The binder covers a stretch of the target's β-sheet, together with an adjoining loop and a helix near the C-terminus, a surface that mixes hydrophobic side chains, charges and exposed backbone. The target is 2-amino-4-hydroxy-6-hydroxymethyldihydropteridine pyrophosphokinase from an unclassified Bacteroides, and the binder is a 126-residue nanobody.

Target sequence: MHSCFICIGSNTYSEKNMELARKELQRFFPDIVFGKEVETKPLLFRKNLTPFHNQTGRFHSSQSSEEIKRTCKQIERQAGRMPEDKSKEIVKLDIDLVQYDDFILKPEDMQRPYMKG

Starting nanobody: QVQLVESGGGLVQAGGSLRLSCAASGNIRDYRIIGWYRQTPGSQRELVATIGYSPDNPAGNTNYVDSVKGRFTISGDNAKNTVYLQMSSLKPEDTAVYYCNLENFNGDTVRVYNYWGQGTQVTVSS

Modelled complex:
Amino acid sequence: MHSCFICIGSNTYSEKNMELARKELQRFFPDIVFGKEVETKPLLFRKNLTPFHNQTGRFHSSQSSEEIKRTCKQIERQAGRMPEDKSKEIVKLDIDLVQYDDFILKPEDMQRPYMKG
Amino acid sequence: QVQLVESGGGLVQAGGSLRLSCAASGNIRDYRIIGWYRQTPGSQRELVATIGYSPDNPAGNTNYVDSVKGRFTISGDNAKNTVYLQMSSLKPEDTAVYYCNLENFNGDTVRVYNYWGQGTQVTVSS
């Protein structure tokens, strides 16, 4: 089994979408431990200054990193992403696999302030 | 500054049962994963079962490697800071040194503090 570290973010319907993420991630990854949910200011956004809600999760899985990423994308789609969301800087739900065993897959995510502990 | 003490190992015949205990003391955090690992000579340690805790889920979330599903059960007693591995229908291939691991997290789960016990031998005879 592999040690996995994920990062969850939402700036739209965030109470509902963060709850959706936690429920679905626990269904797929039964031992997941979620960190404390935090509110952060958006980085590099100009059109939508609504704060993000962010949360981390740690779990173990026998799945490949590609299988885990596909599951994360499936859960993101359940939040109802629309084609125009990107141009409006609307993030209903983002779930990223940031570390898989010793491999750091998203080094930019690991550098965000809430990721430095 | 966490200590883990395993107990409950021993010699048992195939088909038998054992219960391992992992007693934790020291700075035990509310966000943590406790795992049982096993190791045979010449091999890497293999994860067997996990239980993860948070303030929102104090009962614990569990996972198992396929080879032990239906035979092994991980559980916890938070009042005693103790995690158990109930092993049933034991097979000779379950023979190994069993280690307890604690992953302590800060509240954002970004920083991980790892602790290991010294291990307990389980020997399953045919």

Every structure and outcome here is computed rather than measured, with the effect of each mutation inferred from a predicted interface. Mutations are always in the nanobody, and numbering runs sequentially along each chain, without an antibody scheme.

At the start, the nanobody's CDR3 runs across target Lys36, Thr56 and Arg58, placing its Val110 against target Phe5 and Met115. CDR1 sets Ile33 on target Val33, Arg58 and His60, while CDR2 and framework residues gather around target Asp31 and His60.

The first trial, Ser54Trp with Asp108Asn, is worth a look because it improves predicted binding. In CDR2, serine only grazes target Val33 and Phe34, whereas tryptophan rests against both. In CDR3, Asp108 offers a hydrogen bond from its backbone to target Thr56. Asn108 nestles against target Gly35, Thr56 and Tyr114, bonding to Thr56 and the Lys36 backbone. An amide can donate hydrogen bonds where a carboxylate cannot, which plausibly helps, though either mutation could explain the gain. Both are kept.

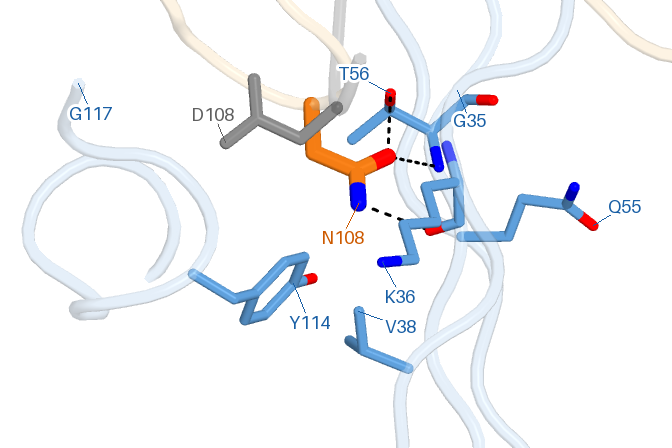
Asp108Asn, with the old side chain in gray, the new one in orange, and target residues including Lys36, Thr56 and Tyr114 in blue. Here and below, any dashes link polar atoms that lie close in one sampled model; the text counts only contacts that most of the models share.

Computationally, the binder carrying Trp54Asp and Gly107Phe binds far less favorably than the best design so far. No reliable pose emerges, so only the old contacts can guide us. A charge may be unwelcome beside hydrophobic target Val33 and Phe34, or a phenyl ring may not fit where CDR3 passes target Gly35 and Lys36.

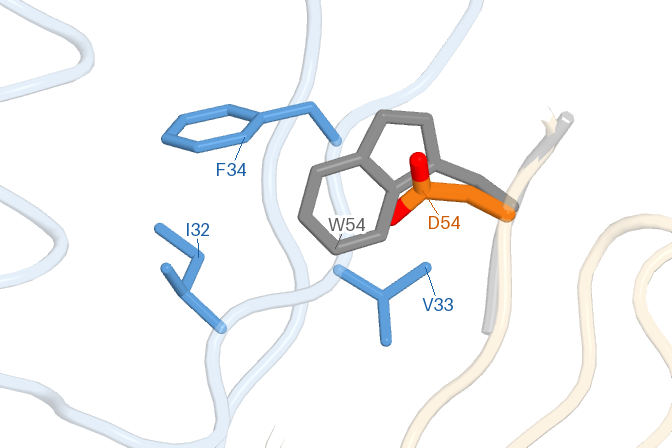
Trp54Asp laid onto the earlier design's pose, beside target Ile32, Val33 and Phe34.

Thr109Ser with Arg111Tyr, both in CDR3, appears to improve predicted binding. Ser109 keeps the backbone hydrogen bond to target Arg58 but gives up threonine's contact with target Gly117, whose backbone now bonds to binder Asn106. Arg111 has no stable partner, and the tyrosine only brushes target Arg58 and Gly117. Removing a positive charge near that arginine may help, but the contacts do not settle it. Both mutations carry forward.

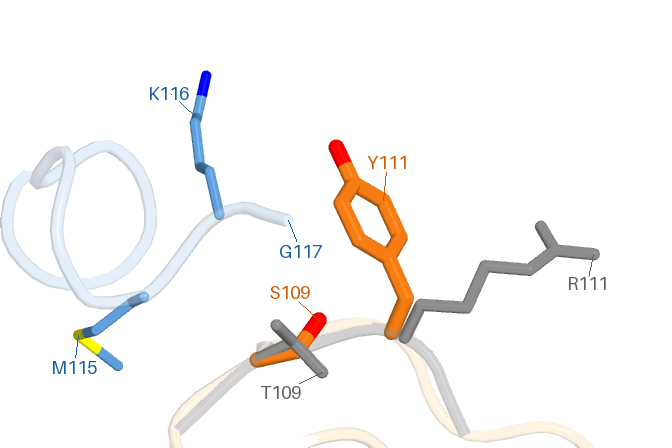
Thr109Ser and Arg111Tyr near target Met115, Lys116 and Gly117.

Predicted binding after Trp54Ser, Asn108Asp and Ser109Val is greatly reduced. The two reversions loosen the packing on target Val33 and Phe34 and remove the asparagine's hydrogen bonds, while Val109 loses the backbone bond to target Arg58. This stretch of CDR3 seems to come unseated, though no single mutation can be blamed.

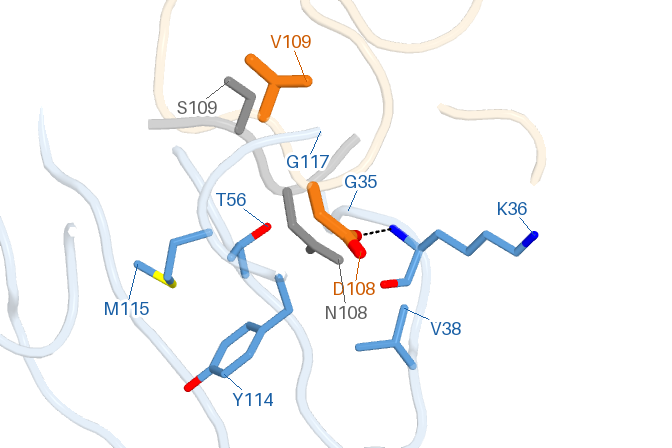
Asn108Asp and Ser109Val with target residues including Lys36, Thr56 and Tyr114.

Phe105Tyr, Gly107Glu and Tyr111Glu deserve a look, because together they impair modelled binding. Tyr105 lies on target Val33 and Arg58 as phenylalanine does, Glu107 gains packing and a backbone hydrogen bond with target Lys36, and Glu111 finds no lasting partner. Further away, binder Asn61 lets go of target Asp31 and Ile32, and binder Asn106 loses its bond to target Gly117. These losses may outweigh the local gains.

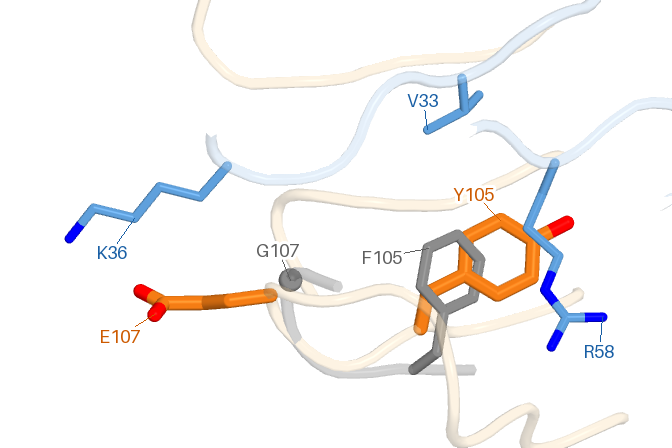
Phe105Tyr and Gly107Glu beside target Val33, Lys36 and Arg58.

With Thr50Asn and Val112Arg, the binder is computed to bind far less well than the best design so far, and it cannot be placed with confidence. Thr50 in CDR2 normally hydrogen-bonds to target Asp31, and Val112 in CDR3 leans on target Arg58. Setting one arginine against another is a likely cost, and the longer asparagine may also miss the threonine's bond.

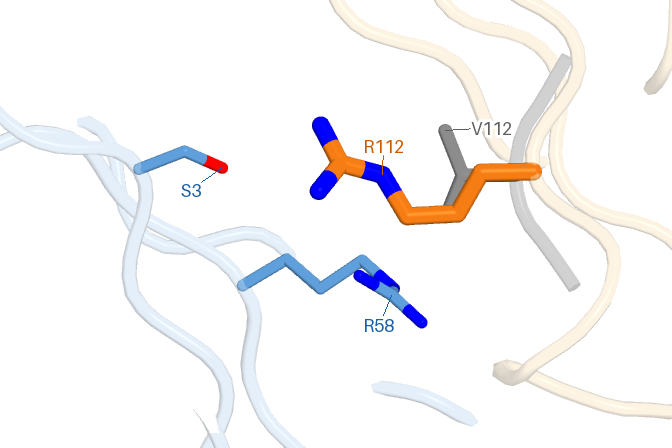
Val112Arg laid onto the earlier design's pose, with target Ser3 and Arg58.

Tyr31Lys with Val110Ile appears to impair predicted binding severely, again leaving the pose uncertain. Tyr31 in CDR1 ordinarily rests on target Gly35. Val110 fits against target Phe5, Met110 and Met115 while its backbone bonds to target Arg58 and Met115. One extra carbon could upset that fit, although the new lysine may equally be responsible.

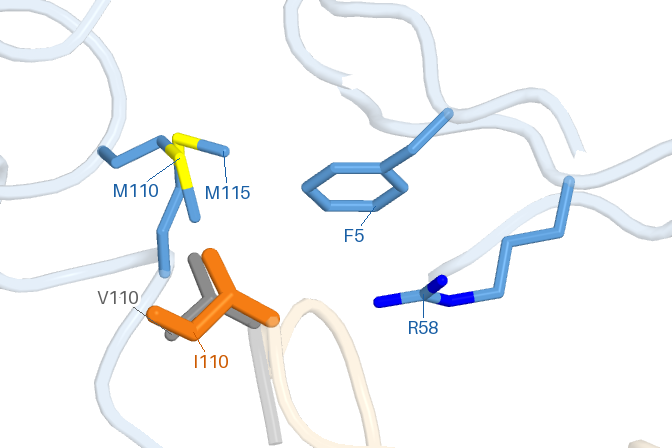
Val110Ile among target Phe5, Arg58, Met110 and Met115.

After Tyr53Leu, Trp54Ile and Val112Lys, expected binding is much weaker. Position 53 skims target Val33 either way, and Ile54 keeps that valine but loses target Phe34. Lys112 gains a hydrogen bond to target Ser3, yet brings its charge close to target Arg58. As with arginine at this position, repulsion is a reasonable suspect.

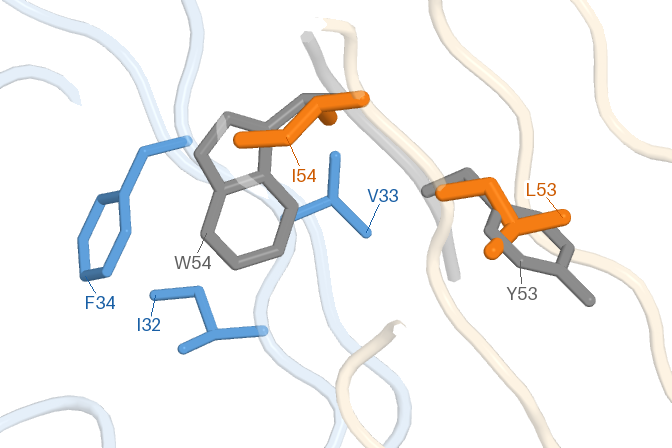
Trp54Ile and Tyr53Leu beside target Ile32, Val33 and Phe34.

Tyr31Phe, Phe105Leu and Val110Leu together appear to impair modelled binding greatly. No convincing pose is found, so there are no new contacts to explain the drop. Phe31 lacks the hydroxyl of the tyrosine that rests on target Gly35, and Leu105 replaces the flat ring lying across target Val33 and Arg58. Leu110, like isoleucine before it, adds a carbon where valine sits against target Phe5, Met110 and Met115. That site may be sensitive to size and shape as well as hydrophobicity, though neither replacement is tested alone.

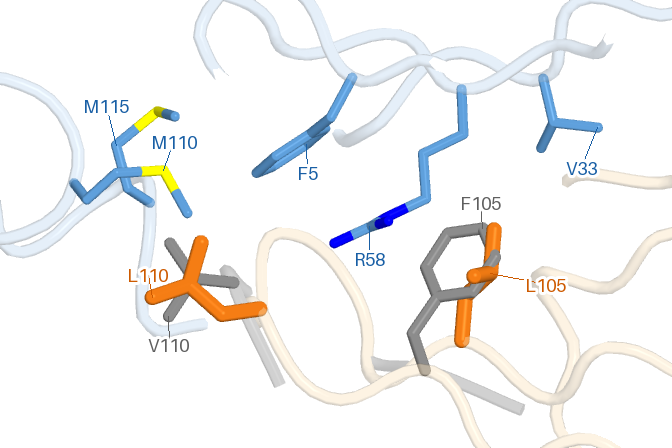
Val110Leu and Phe105Leu with target Phe5, Val33, Arg58, Met110 and Met115.

The trial of Arg29Leu, Trp54Gly and Gly107Asp merits a look, because it improves computed binding. Asp107 packs against target Lys36 and hydrogen-bonds to its backbone, where glycine hardly makes contact, and an acid should suit the neighborhood of a lysine. Position 29 in CDR1 has no steady contact before or after. Gly54 gives up the tryptophan's packing, so that ring is evidently dispensable here, and binder Tyr31 and Asn106 lose contacts too. Asp107 is the most visible explanation, but it is not tested alone. All three mutations enter the best design so far.

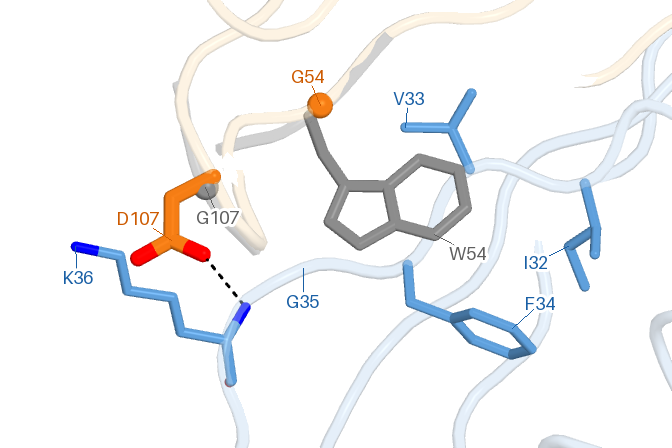
Gly107Asp and Trp54Gly along the target loop from Ile32 to Lys36.

Computationally, the binder carrying Asn108His, Tyr111Val and Val112Trp compares very unfavorably with that design, and has no dependable pose. Histidine may be unable to reproduce the asparagine's bonds to target Lys36 and Thr56, and tryptophan may be too large for the valine's place on target Arg58. Tyr111 has only glancing contacts to lose.

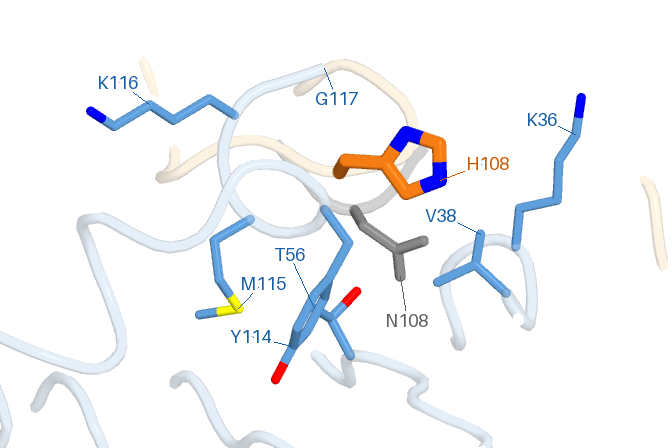
Asn108His with target residues including Lys36, Thr56 and Tyr114.

Ile33Asn with Asp107Glu appears to weaken modelled binding greatly, and the pose shifts. Ile33 spans target Val33, Arg58 and His60, but the polar asparagine retains only the histidine. Glu107 still touches target Lys36 without the aspartate's hydrogen bond, and binder Asn108 loses its own bond to that backbone. Lost hydrophobic packing and an overlong acid could both contribute.

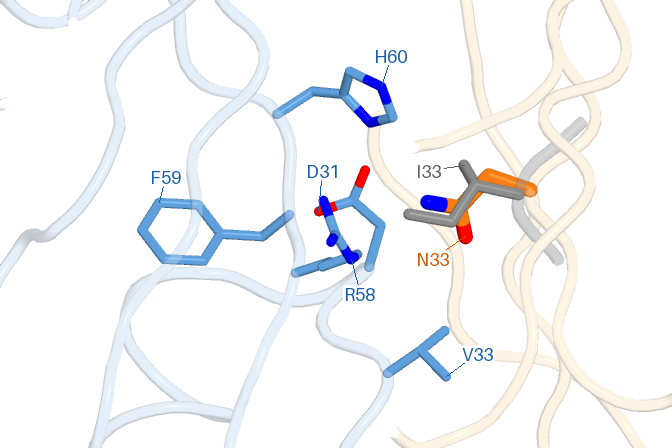
Ile33Asn with target residues including Val33, Arg58 and His60.

Predicted binding after Ile34Val and Tyr53Ile is about the same, so neither is adopted. Position 34 in CDR1 has no stable contact with the target, and position 53 in CDR2 only grazes target Val33 with either side chain. Framework Leu47 and Val65 lose contact with target His60 and Met1 respectively, at little apparent cost.

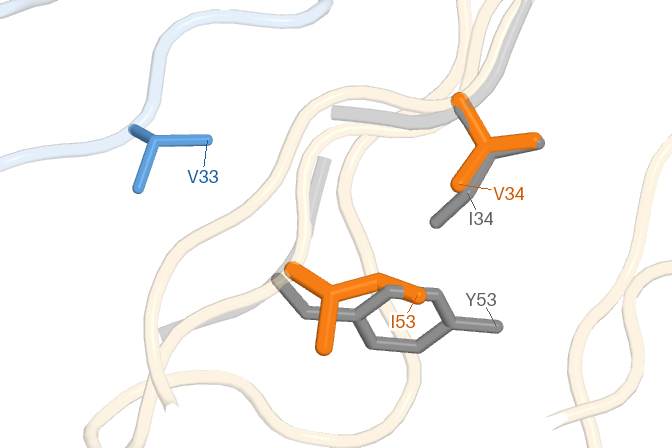
Tyr53Ile and Ile34Val with target Val33.

Ser109Phe with Val110Tyr is worth examining, because it sharply impairs predicted binding. Phe109 keeps the backbone bond to target Arg58 and adds broad packing, including on target Phe5, Val33 and Thr56. However, Tyr110 loses target Phe5 and the valine's backbone bonds, while binder Asp107 and Asn108 both lose their bonds to target Lys36. The added packing apparently cannot make up for disturbing these hydrogen bonds.

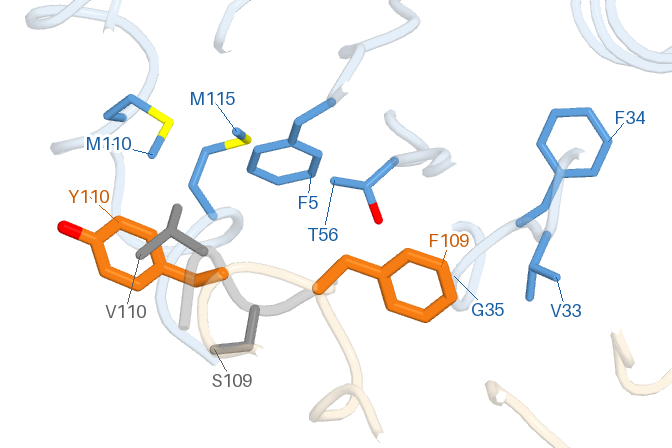
Ser109Phe and Val110Tyr with target residues including Phe5, Val33, Met110 and Met115.

The binder carrying Gly52Phe and Asn108Arg is computed to bind far worse than the best design so far, with no trustworthy pose. Gly52 in CDR2 lies just within reach of target Asp31 and Val33, where a ring may not fit. Arginine is probably too long to make the asparagine's close bonds around target Thr56.

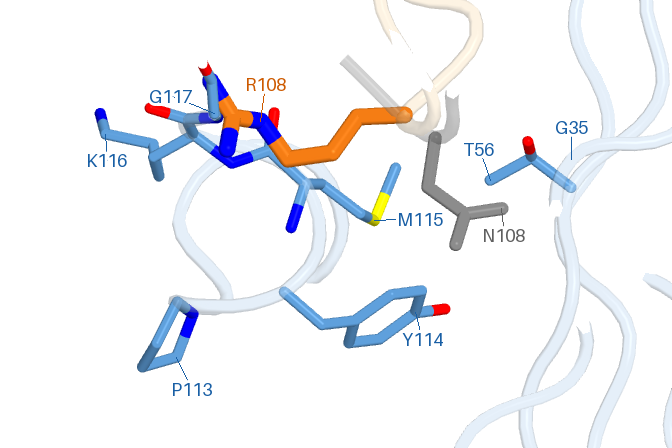
Asn108Arg laid onto the earlier design's pose, near target Gly35, Thr56 and Tyr114.

Gly52Ser, Tyr53Val and Phe105Leu together appear to reduce expected binding substantially. Ser52 gains a bond to the backbone of target Asp31 and packing on target Val33, while position 53 remains peripheral. Leu105 holds target Arg58 but no longer reaches Val33. Binder Ile33 also loses target Arg58, and binder Glu103 loses its bond to target His60. The aromatic ring may help organize this patch, though the serine could also be disturbing it.

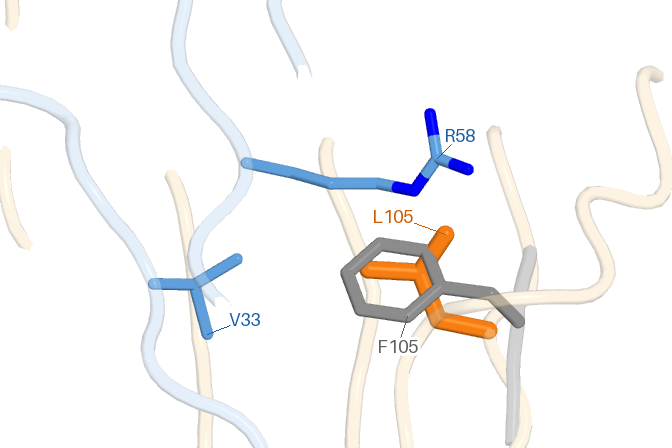
Phe105Leu beside target Val33 and Arg58.

After Tyr53Ser, Asn108Ser and Val112Ile, predicted binding is far weaker and the pose is unresolved. Position 53 has little contact to lose. Ser108 may be too short to bridge target Lys36 and Thr56, and Ile112 may crowd target Arg58, but these effects cannot be separated.

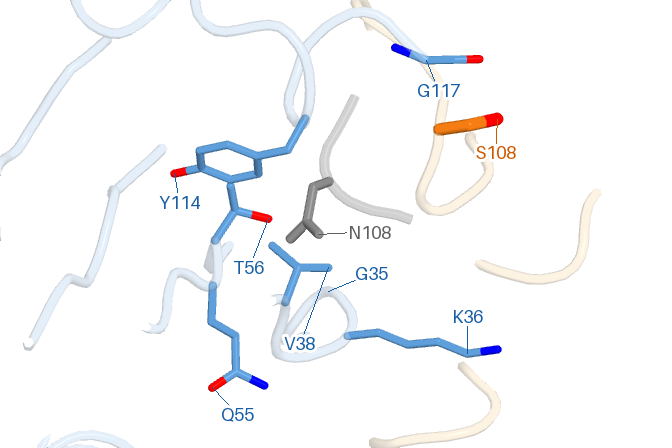
Asn108Ser with target residues including Gly35, Lys36, Thr56 and Tyr114.

The best design overall comes from the tenth trial and differs from the start by Arg29Leu, Ser54Gly, Gly107Asp, Asp108Asn, Thr109Ser and Arg111Tyr. It is predicted to bind far better than the starting nanobody, through a confidently modelled interface.

Final nanobody: QVQLVESGGGLVQAGGSLRLSCAASGNILDYRIIGWYRQTPGSQRELVATIGYGPDNPAGNTNYVDSVKGRFTISGDNAKNTVYLQMSSLKPEDTAVYYCNLENFNDNSVYVYNYWGQGTQVTVSS

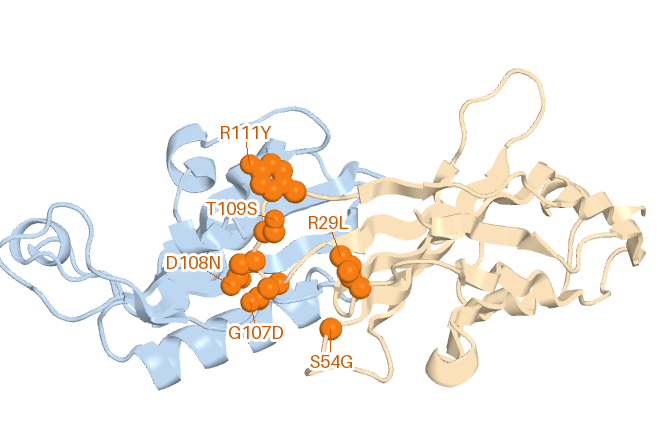
The final complex, with the target in pale blue, the binder in pale orange and the side chains that differ from the start as orange spheres.

For this target, the predictions favor a CDR3 whose compact side chains let it hydrogen-bond closely along the surface. That means aspartate at 107 beside target Lys36, asparagine at 108 bridging that backbone and target Thr56, and a small serine at 109. Valine suits 110, against target Phe5, Met110 and Met115, and also 112, against target Arg58. Alongside, hydrophobic Ile33 and aromatic Phe105 of the binder cover target Val33 and Arg58, while its polar Thr50, Asn61 and Glu103 bond to target Asp31, Gln26 and His60 respectively. Binder positions 53 and 54 do not seem to need aromatic rings.

The predictions disfavor designs that replace Asn108, enlarge positions 52, 109, 110 or 112, put positive charge next to target Arg58, or trade away the packing of Ile33 or Phe105. Since every trial combines mutations, each of these preferences is an inference, but together they favor preserving the CDR3 hydrogen bonds over adding bulk.